# Variants of an antibody Fv against an SCP2 domain

The target was an SCP2 sterol-binding domain-containing protein from Chloroflexota. No binder here was made or tested; structures and outcomes alike were computed.

Target sequence: MPIPDTAKEIIEAMPRAFQPEKAQGLRATYQLELSGEGGGTWVMEIADGRCQVREGRADAPDGTLTMAASDYVALAKGELDVMGAFMSGRIQFQGDLGLAAKLPSLFKR

Starting Fv: VH: EVQLVESGGGLVQPGGSLRLSCAASGFTFSDAIMNWVRQAPGKGLEWVSWISDDGDLIYYADSVKGRFTISRDNAKNSLSLQMNSLRDEDTAVYYCARIDIESTRGGLDVWGQGTTVTVSS VL: DIQMTQSPSSVSASVGDRVTITCRASQGIGIYVAWYQQKPGKAPKFLIYAASNLQSGVPSRFSGSGSGTDFTLTISSLQPEDFATYYCLQEYVIPLTFGGGTKVEIK

Here is the predicted structure of the unmutated complex.
Amino acid sequence: MPIPDTAKEIIEAMPRAFQPEKAQGLRATYQLELSGEGGGTWVMEIADGRCQVREGRADAPDGTLTMAASDYVALAKGELDVMGAFMSGRIQFQGDLGLAAKLPSLFKR
Amino acid sequence: EVQLVESGGGLVQPGGSLRLSCAASGFTFSDAIMNWVRQAPGKGLEWVSWISDDGDLIYYADSVKGRFTISRDNAKNSLSLQMNSLRDEDTAVYYCARIDIESTRGGLDVWGQGTTVTVSS
Amino acid sequence: DIQMTQSPSSVSASVGDRVTITCRASQGIGIYVAWYQQKPGKAPKFLIYAASNLQSGVPSRFSGSGSGTDFTLTISSLQPEDFATYYCLQEYVIPLTFGGGTKVEIK
Repeated sequence: MPIPDTAKEIIEAMPRAFQPEKAQGLRATYQLELSGEGGGTWVMEIADGRCQVREGRADAPDGTLTMAASDYVALAKGELDVMGAFMSGRIQFQGDLGLAAKLPSLFKR
Repeated sequence: EVQLVESGGGLVQPGGSLRLSCAASGFTFSDAIMNWVRQAPGKGLEWVSWISDDGDLIYYADSVKGRFTISRDNAKNSLSLQMNSLRDEDTAVYYCARIDIESTRGGLDVWGQGTTVTVSS
Repeated sequence: DIQMTQSPSSVSASVGDRVTITCRASQGIGIYVAWYQQKPGKAPKFLIYAASNLQSGVPSRFSGSGSGTDFTLTISSLQPEDFATYYCLQEYVIPLTFGGGTKVEIK
């Protein structure tokens, strides 16, 4: 029941939190780049109503999300001021900005 | 017909306030990222603000941060820009423009015709 | 912030001429460039997205190319309705930034 304490565990659990009904027709590859302790790189691929994650880098991601691993954990726990973090540059997104807007709705809290 | 119509422009003194509105029709407003873009007389286009389809993500250009507030009401198909502490350099035509979230790699594909804000002593 | 340096600032051309407009980004932005046409007193009109894709309804004489830092809008045979100001926009990272514009004028 508790939300995992590490970014890796949270990211690896994201396929189970995925809401296929919110992703009708979506085909996107997201690159996740998390800095600091517990950080790393992951690829999240969404297609055909499925979400899959793996460690590593995509050759041509549709978008790249960049933030500290500690902020990602706080985000998952509901402890991060998401709007403030975007406005201050603590969360950055590069690439297809429409995919950035869609990302929050794809996953259950 | 997909349409955006801005309103609320006018003449205001420096330090004053105005609220701009943008009425949307002909498309599902809640599927669009909304933007404000402005153009000073004789100048180019300047992006001002961005709000996600559900309103959870908001960005401002540095030139307006802390003075302007973007908001949306998806039930009324409306976008707003509250402009406070106005300065001479805020004088411009203000456009609302959308990004359709169902479009991959799309741009600001629909624009209103603009509303004019003049900040003058 | 990404600066978009657009050139030339203006060009004088005749109907039938080939016109080339360039934008240079201050850092790599992939293909996330859009192009817009604006006539006096009118809102911008969407022409090209993702560097090279024509928006529906845009004449085939318009084309876009480029990736990384250097992007080009080409009008292969200028028509009377093409006299306007053209803008590039980077959509790679917020804040969104426009180029300074290129005014295409009748010679």

Binder residues carry H: (heavy) or L: (light), and target residues have no prefix. Numbering is sequential along each chain.

At the start, CDR-H2 lay against a hydrophobic helical patch, with H:Leu57 and H:Tyr59 on Phe86, H:Ile58 on Met83, and the adjoining framework residue H:Tyr60 on Met87. H:Ile33 met Ala101, and L:Ile94 met Leu97. L:Tyr32, L:Tyr92 and L:Val93 covered the strand and loop from Gln94 to Asp96, while H:Arg105 formed a salt bridge with Asp62.

## Trial 1. CDR-L1 and CDR-L3

Against the starting parent, L:Tyr32Asn + L:Glu91Phe was predicted to give a poorer binder. L:Tyr32 had hydrogen-bonded to the Asp62 backbone and covered Gly95 and Asp96, while L:Glu91 only grazed Gly95 and Leu97. No reliable pose emerged, but asparagine may have been too short to replace the ring, or phenylalanine too bulky.

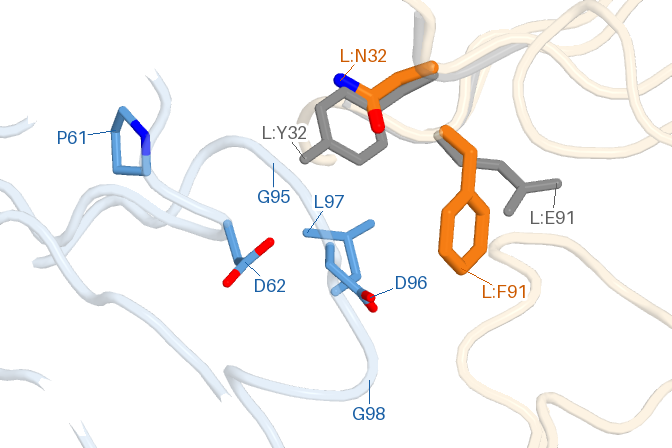
L:Tyr32Asn + L:Glu91Phe overlaid on the parent's pose, with old side chains gray, new ones orange, and target residues including Asp62, Gly95 and Leu97 blue. Here and below, any dashes link polar atoms that lie close in one sampled model; the text counts only contacts that most of the models share.

## Trial 2. CDR-H3

With H:Glu102Tyr + H:Thr104Tyr, predicted binding suffered. The original residues had lightly touched Lys102 and Asp96, respectively. The variant could not be placed confidently, though removing a negative charge near lysine was one plausible cost.

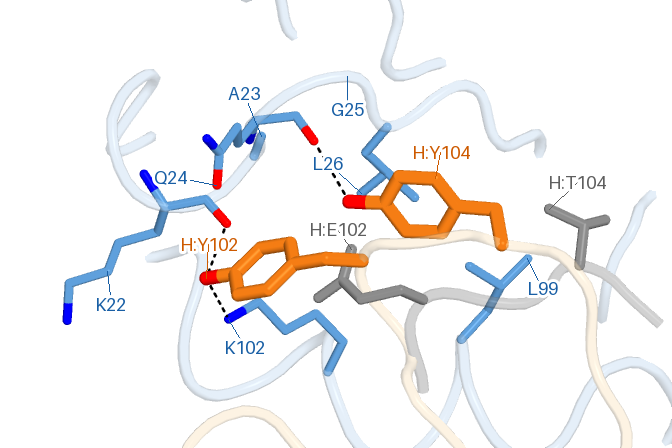
H:Glu102Tyr + H:Thr104Tyr with target Lys22 to Leu26, Leu99 and Lys102.

## Trial 3. CDR-H3

The H:Thr104Asn variant was expected to bind more weakly than the parent. Threonine's faint contact with Asp96 did not explain this, and the new pose was uncertain. Its branched side chain may have helped shape the loop.

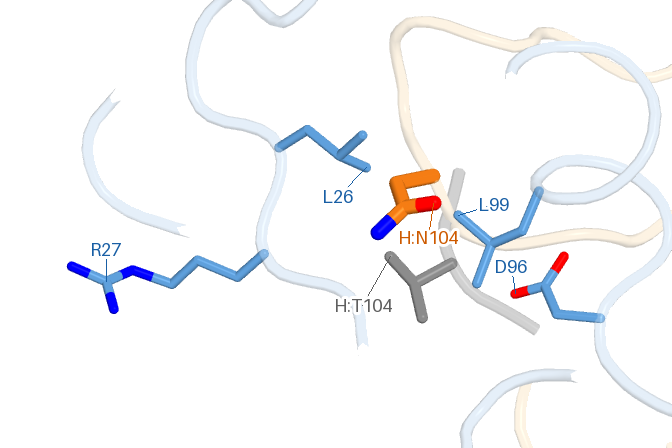
H:Thr104Asn with target Leu26, Arg27, Asp96 and Leu99.

## Trial 4. CDR-H2

H:Ser52Pro + H:Ile58Thr counted as a loss for predicted binding. H:Ser52 had brushed Ala101, and H:Ile58 had rested on Met83. No dependable pose was available, but proline could have strained the loop, and threonine offered methionine less hydrophobic surface.

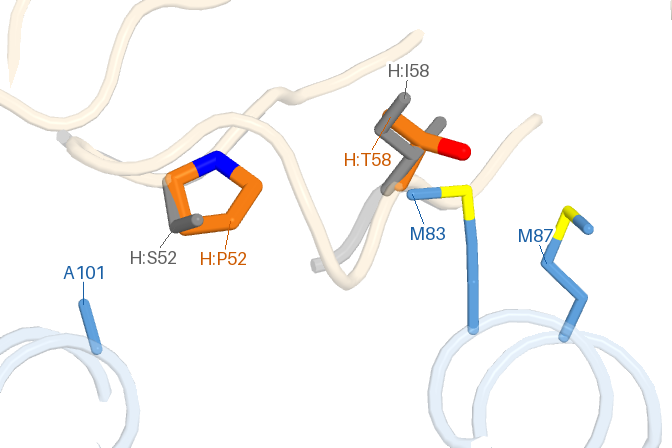
H:Ser52Pro + H:Ile58Thr overlaid on the parent's pose, with target Met83, Met87 and Ala101.

## Trial 5. CDR-H2 and CDR-L3

Per the model, H:Trp50Tyr + H:Asp53Phe + H:Ile58Leu + L:Val93Phe probably lowered affinity. H:Trp50 and H:Asp53 had skimmed the helix bearing Ala101, while H:Ile58 met Met83 and L:Val93 met Gln94. With the new pose unresolved, no single substitution could be blamed.

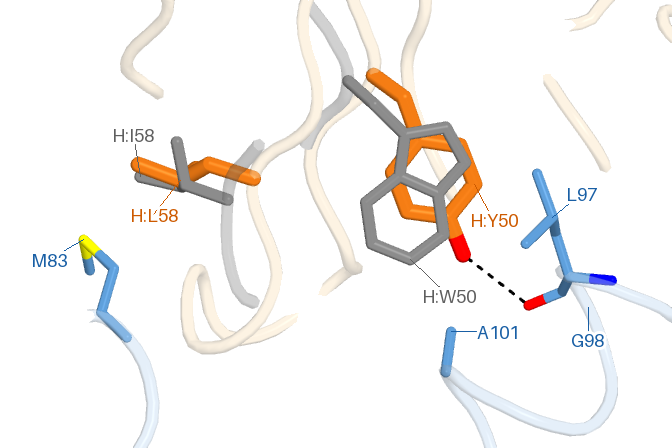
H:Trp50Tyr + H:Ile58Leu with target Met83, Leu97 and Ala101.

## Trial 6. CDR-H2

Against the parent, H:Asp56Tyr was predicted to give a far better binder. Aspartate had scarcely reached Met83, whereas tyrosine lay against Val82, Pro104 and Arg109. In this background, the ring probably helped by covering nonpolar surface that a short carboxylate could not.

Elsewhere, H:Asp54 gained a salt bridge to Arg109, H:Ser52 settled on Ala101 and H:Lys65 reached Met87, although H:Arg105 lost its backbone hydrogen bond to Asp96. This variant became the parent.

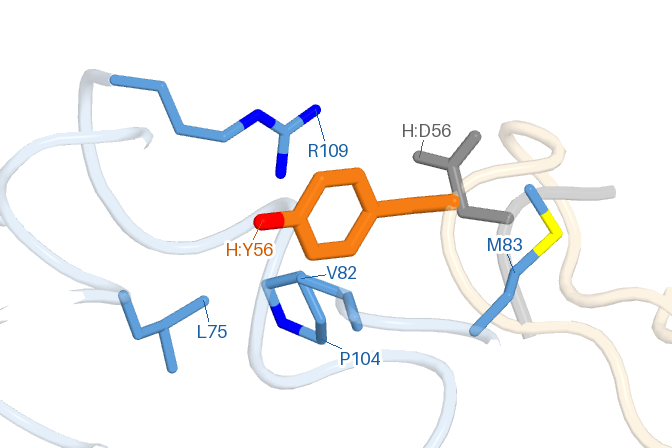
H:Asp56Tyr with target Val82, Met83, Pro104 and Arg109.

## Trial 7. CDR-H1 and CDR-H2

With H:Ile33Arg + H:Tyr56Met, modelled binding suffered badly. H:Ile33 had sat on Gly98 and Ala101, small helical residues that offer a long cation no charge partner. Methionine also replaced the ring lying on Val82 and Pro104. Either might have hurt, but no trustworthy pose showed how.

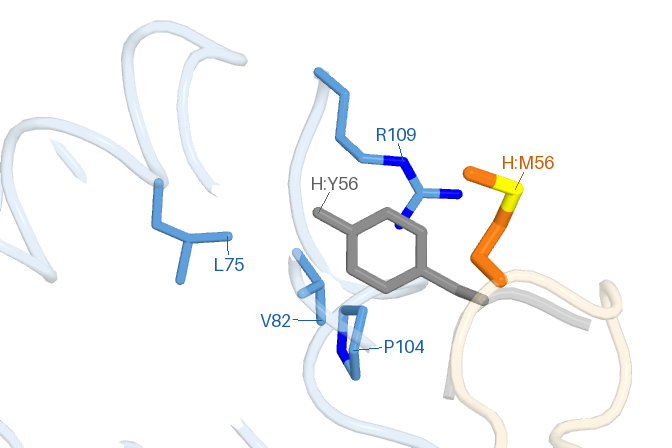
H:Tyr56Met overlaid on the parent's pose, with target Val82, Pro104 and Arg109.

## Trial 8. CDR-H2

The H:Leu57Tyr + H:Tyr59Arg variant was expected to bind much more weakly than the parent. Both original residues had pressed against Phe86, and H:Leu57 also met Pro104. The new arrangement was uncertain, but added bulk and charge plausibly suited this hydrophobic patch poorly.

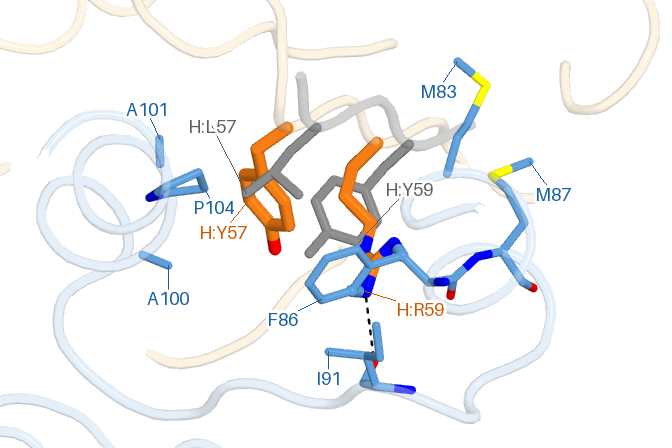
H:Leu57Tyr + H:Tyr59Arg with target Phe86, Met87 and Pro104.

## Trial 9. CDR-H2

H:Tyr56Arg + H:Ile58His amounted to a heavy loss for predicted binding. No convincing pose was found. Judging from the old contacts, arginine may have brought a repelling charge near Arg109, while histidine put a polar ring where isoleucine had met Met83.

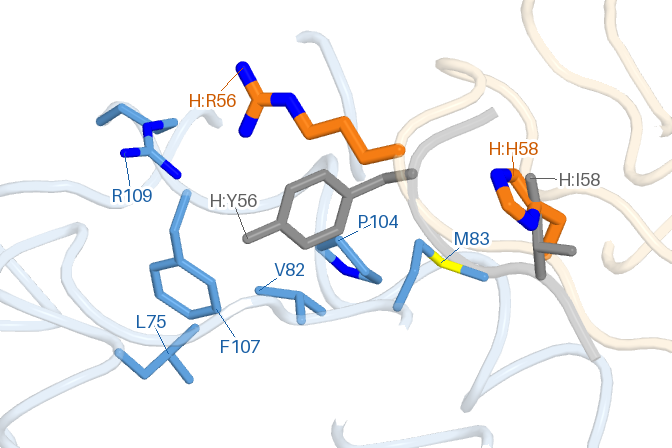
H:Tyr56Arg + H:Ile58His with target Val82, Met83, Pro104 and Arg109.

## Trial 10. CDR-H2 and CDR-L3

Per the model, H:Asp53Asn + H:Tyr56Asp + H:Ile58Ala + L:Glu91Val probably reduced affinity. The tyrosine's packing disappeared, as did the H:Asp54 salt bridge and the H:Lys65 contact with Met87. H:Ala58 still reached Met83, while H:Asn53 and L:Val91 remained marginal. The losses presumably outweighed a new contact between H:Trp50 and Phe86.

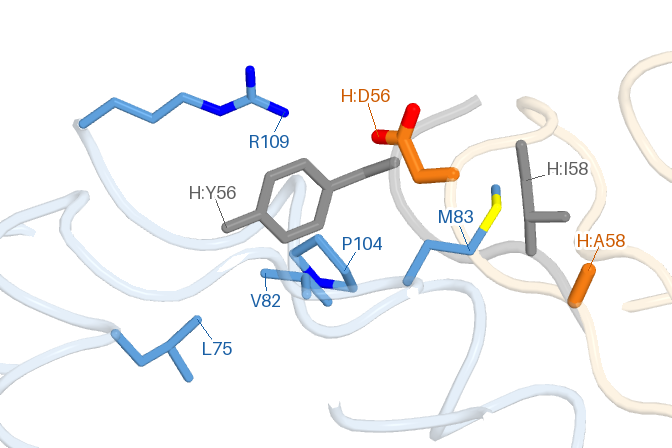
H:Tyr56Asp + H:Ile58Ala with target Val82, Met83, Pro104 and Arg109.

## Trial 11. CDR-H2, CDR-H3 and CDR-L3

Against the parent, H:Ser52Ile + H:Arg105Tyr + L:Glu91Arg + L:Leu96Trp was predicted to give a far poorer binder. Tyrosine could not preserve the salt bridge from H:Arg105 to Asp62, and the other substitutions enlarged side chains near Ala101 and Leu97. Without a credible pose, lost charge pairing and crowding both remained possible causes.

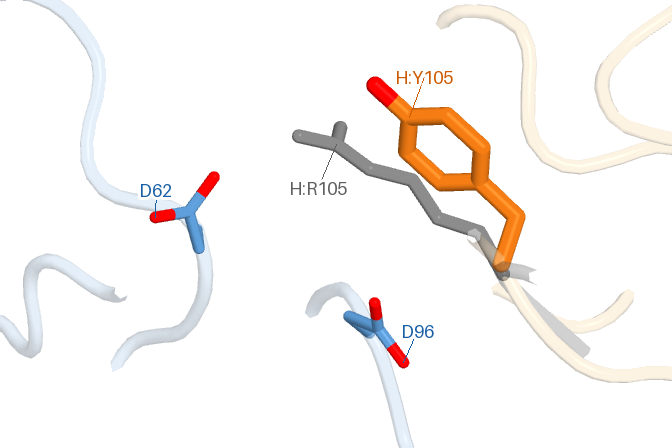
H:Arg105Tyr overlaid on the parent's pose, with target Asp62 and Asp96.

## Trial 12. CDR-H2

With H:Trp50Tyr alone, computed binding fell sharply. In this parent, tryptophan had rested on Leu97 and Ala101. The variant's placement was unreliable, but the result suggested that a smaller, more polar aromatic could not fill the indole's space.

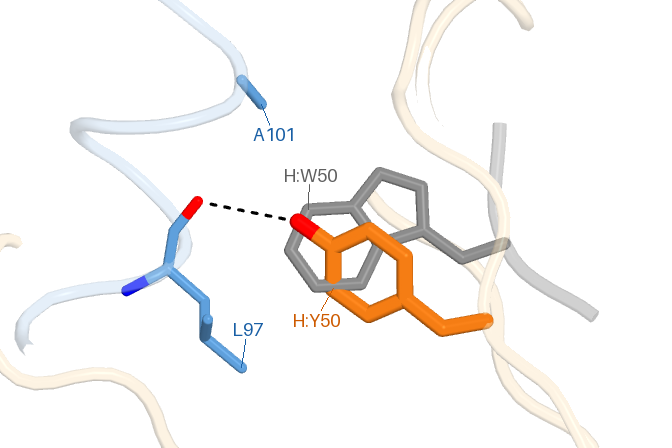
H:Trp50Tyr with target Leu97 and Ala101.

## Trial 13. CDR-H2

The H:Leu57Met variant was expected to bind far more weakly than the parent. Methionine kept the Phe86 contact but exchanged Pro104 for Ala100. H:Ser52 lost its packing against Ala101, and the H:Asp54 bridge to Arg109 broke. Branched leucine may have seated the loop in a way that flexible methionine could not.

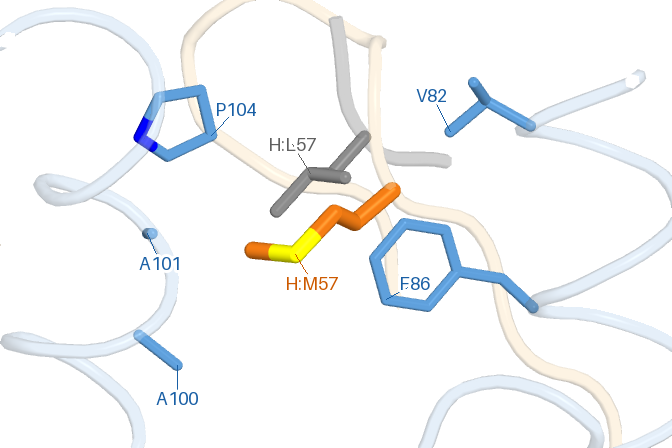
H:Leu57Met with target Phe86, Ala100 and Pro104.

## Trial 14. CDR-L3

L:Glu91Leu + L:Ile94Leu counted as a large win for predicted binding. L:Leu94 kept the Leu97 contact and added Phe86, which H:Trp50 now also met. L:Leu91 still only grazed Gly95 and Leu97, but brought no charge to that nonpolar surface.

Better enclosure of Phe86, removal of the carboxylate, or both may have paid off, even though H:Asp54 and H:Tyr56 lost Arg109 and H:Lys65 lost Met87. Both substitutions were carried forward.

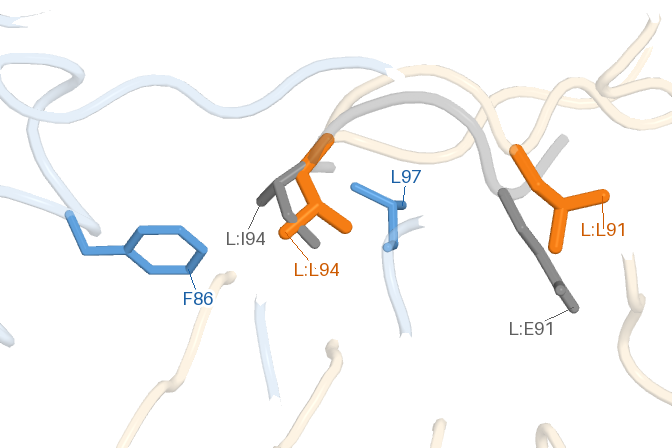
L:Glu91Leu + L:Ile94Leu with target Phe86 and Leu97.

## Trial 15. CDR-H2, CDR-H3 and CDR-L3

Per the model, H:Tyr59Trp + H:Ile101Leu + L:Tyr92Leu + L:Leu94Trp probably lowered affinity greatly. H:Trp59 added Met83, H:Leu101 traded Ala101 for Leu26, Gly98 and Leu99, and L:Trp94 kept leucine's partners. However, L:Leu92 lacked the backbone hydrogen bond to Gly95, H:Trp50 and H:Leu57 left Phe86, and H:Ile58 left Met83. The new contacts apparently could not compensate for disturbing this core.

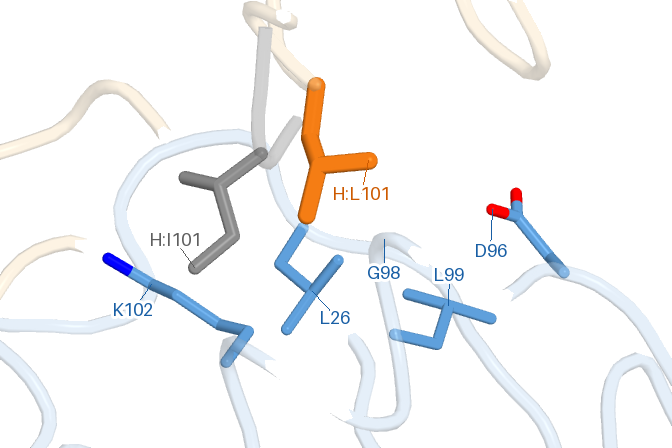
H:Ile101Leu with the parent overlaid on the variant's pose, beside target Leu26, Gly98, Leu99 and Lys102.

## Trial 16. CDR-H2 and CDR-H3

Against the parent, H:Asp53Asn + H:Asp54Glu + H:Tyr56Asp + H:Ser103Val was predicted to give a better binder. The substituted residues' own contacts did not explain it. H:Asn53 still brushed Ala101, H:Glu54 and H:Val103 had no stable partner, and H:Asp56 gave up the packing on Val82 and Pro104.

The gains lay in CDR-H3, where H:Glu102 formed a salt bridge with Lys102, and H:Ile101 and H:Arg105 made backbone hydrogen bonds to Lys102 and Asp96, respectively. Valine may have steadied that loop, but its effect was not isolated. All four substitutions were carried forward.

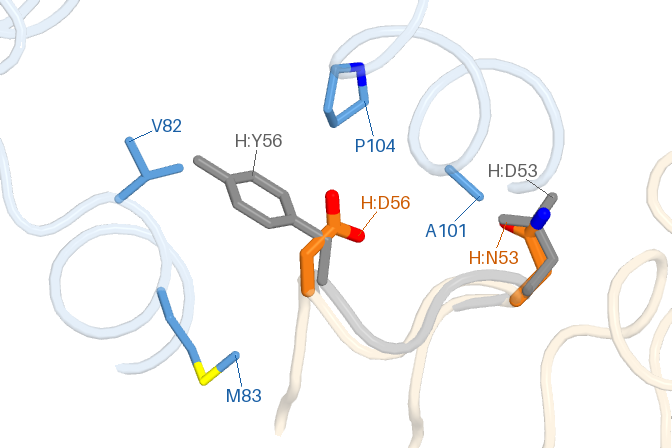
H:Asp53Asn + H:Tyr56Asp with target Val82, Met83, Ala101 and Pro104.

## Trial 17. CDR-L3

With L:Val93Ser, predicted binding was essentially unaffected. Serine lay against Gln94 as valine had, suggesting that this polar strand residue accepted either small neighbour. The parent was retained.

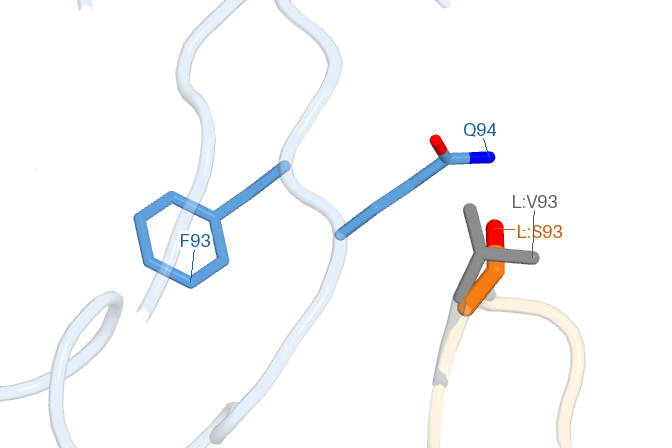
L:Val93Ser with target Phe93 and Gln94.

## The best design and what the target wanted

The trial 16 variant ranked highest, with a confidently modelled interface and far better predicted binding than the start. It carried H:Asp53Asn + H:Asp54Glu + H:Ser103Val + L:Glu91Leu + L:Ile94Leu, with H:Asp56 restored.

Final Fv: VH: EVQLVESGGGLVQPGGSLRLSCAASGFTFSDAIMNWVRQAPGKGLEWVSWISNEGDLIYYADSVKGRFTISRDNAKNSLSLQMNSLRDEDTAVYYCARIDIEVTRGGLDVWGQGTTVTVSS VL: DIQMTQSPSSVSASVGDRVTITCRASQGIGIYVAWYQQKPGKAPKFLIYAASNLQSGVPSRFSGSGSGTDFTLTISSLQPEDFATYYCLQLYVLPLTFGGGTKVEIK

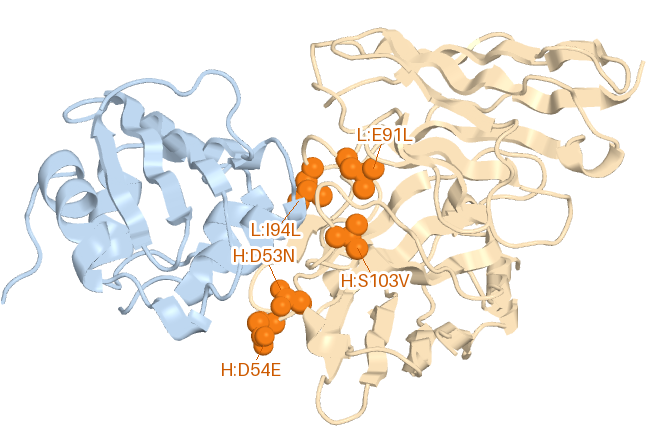
The final complex, with the target pale blue, the binder pale orange and side chains that differ from the start as orange spheres.

The predictions favored a closely fitted hydrophobic surface over target Met83, Phe86, Met87 and Leu97, built from aromatic H:Trp50, H:Tyr59 and H:Tyr60 and branched H:Leu57, H:Ile58 and L:Leu94. Single substitutions gave the clearest support to H:Trp50 and H:Leu57, while L:Leu91 and L:Leu94 were favored as a pair. H:Tyr56 helped greatly in one background but was dispensable in another.

Around that core, the favored design placed H:Ile33 on Ala101, acidic H:Glu102 against Lys102, and hydrogen bonds from L:Tyr32, L:Tyr92 and H:Arg105 to the Asp62 and Gly95–Asp96 loops. H:Thr104 was preferred to asparagine, while L:Val93 tolerated serine. The predictions argued against even conservative swaps at H:Trp50 and H:Leu57 and, on the weaker evidence of combined substitutions, against adding arginine or larger rings around Phe86, Leu97 and Ala101.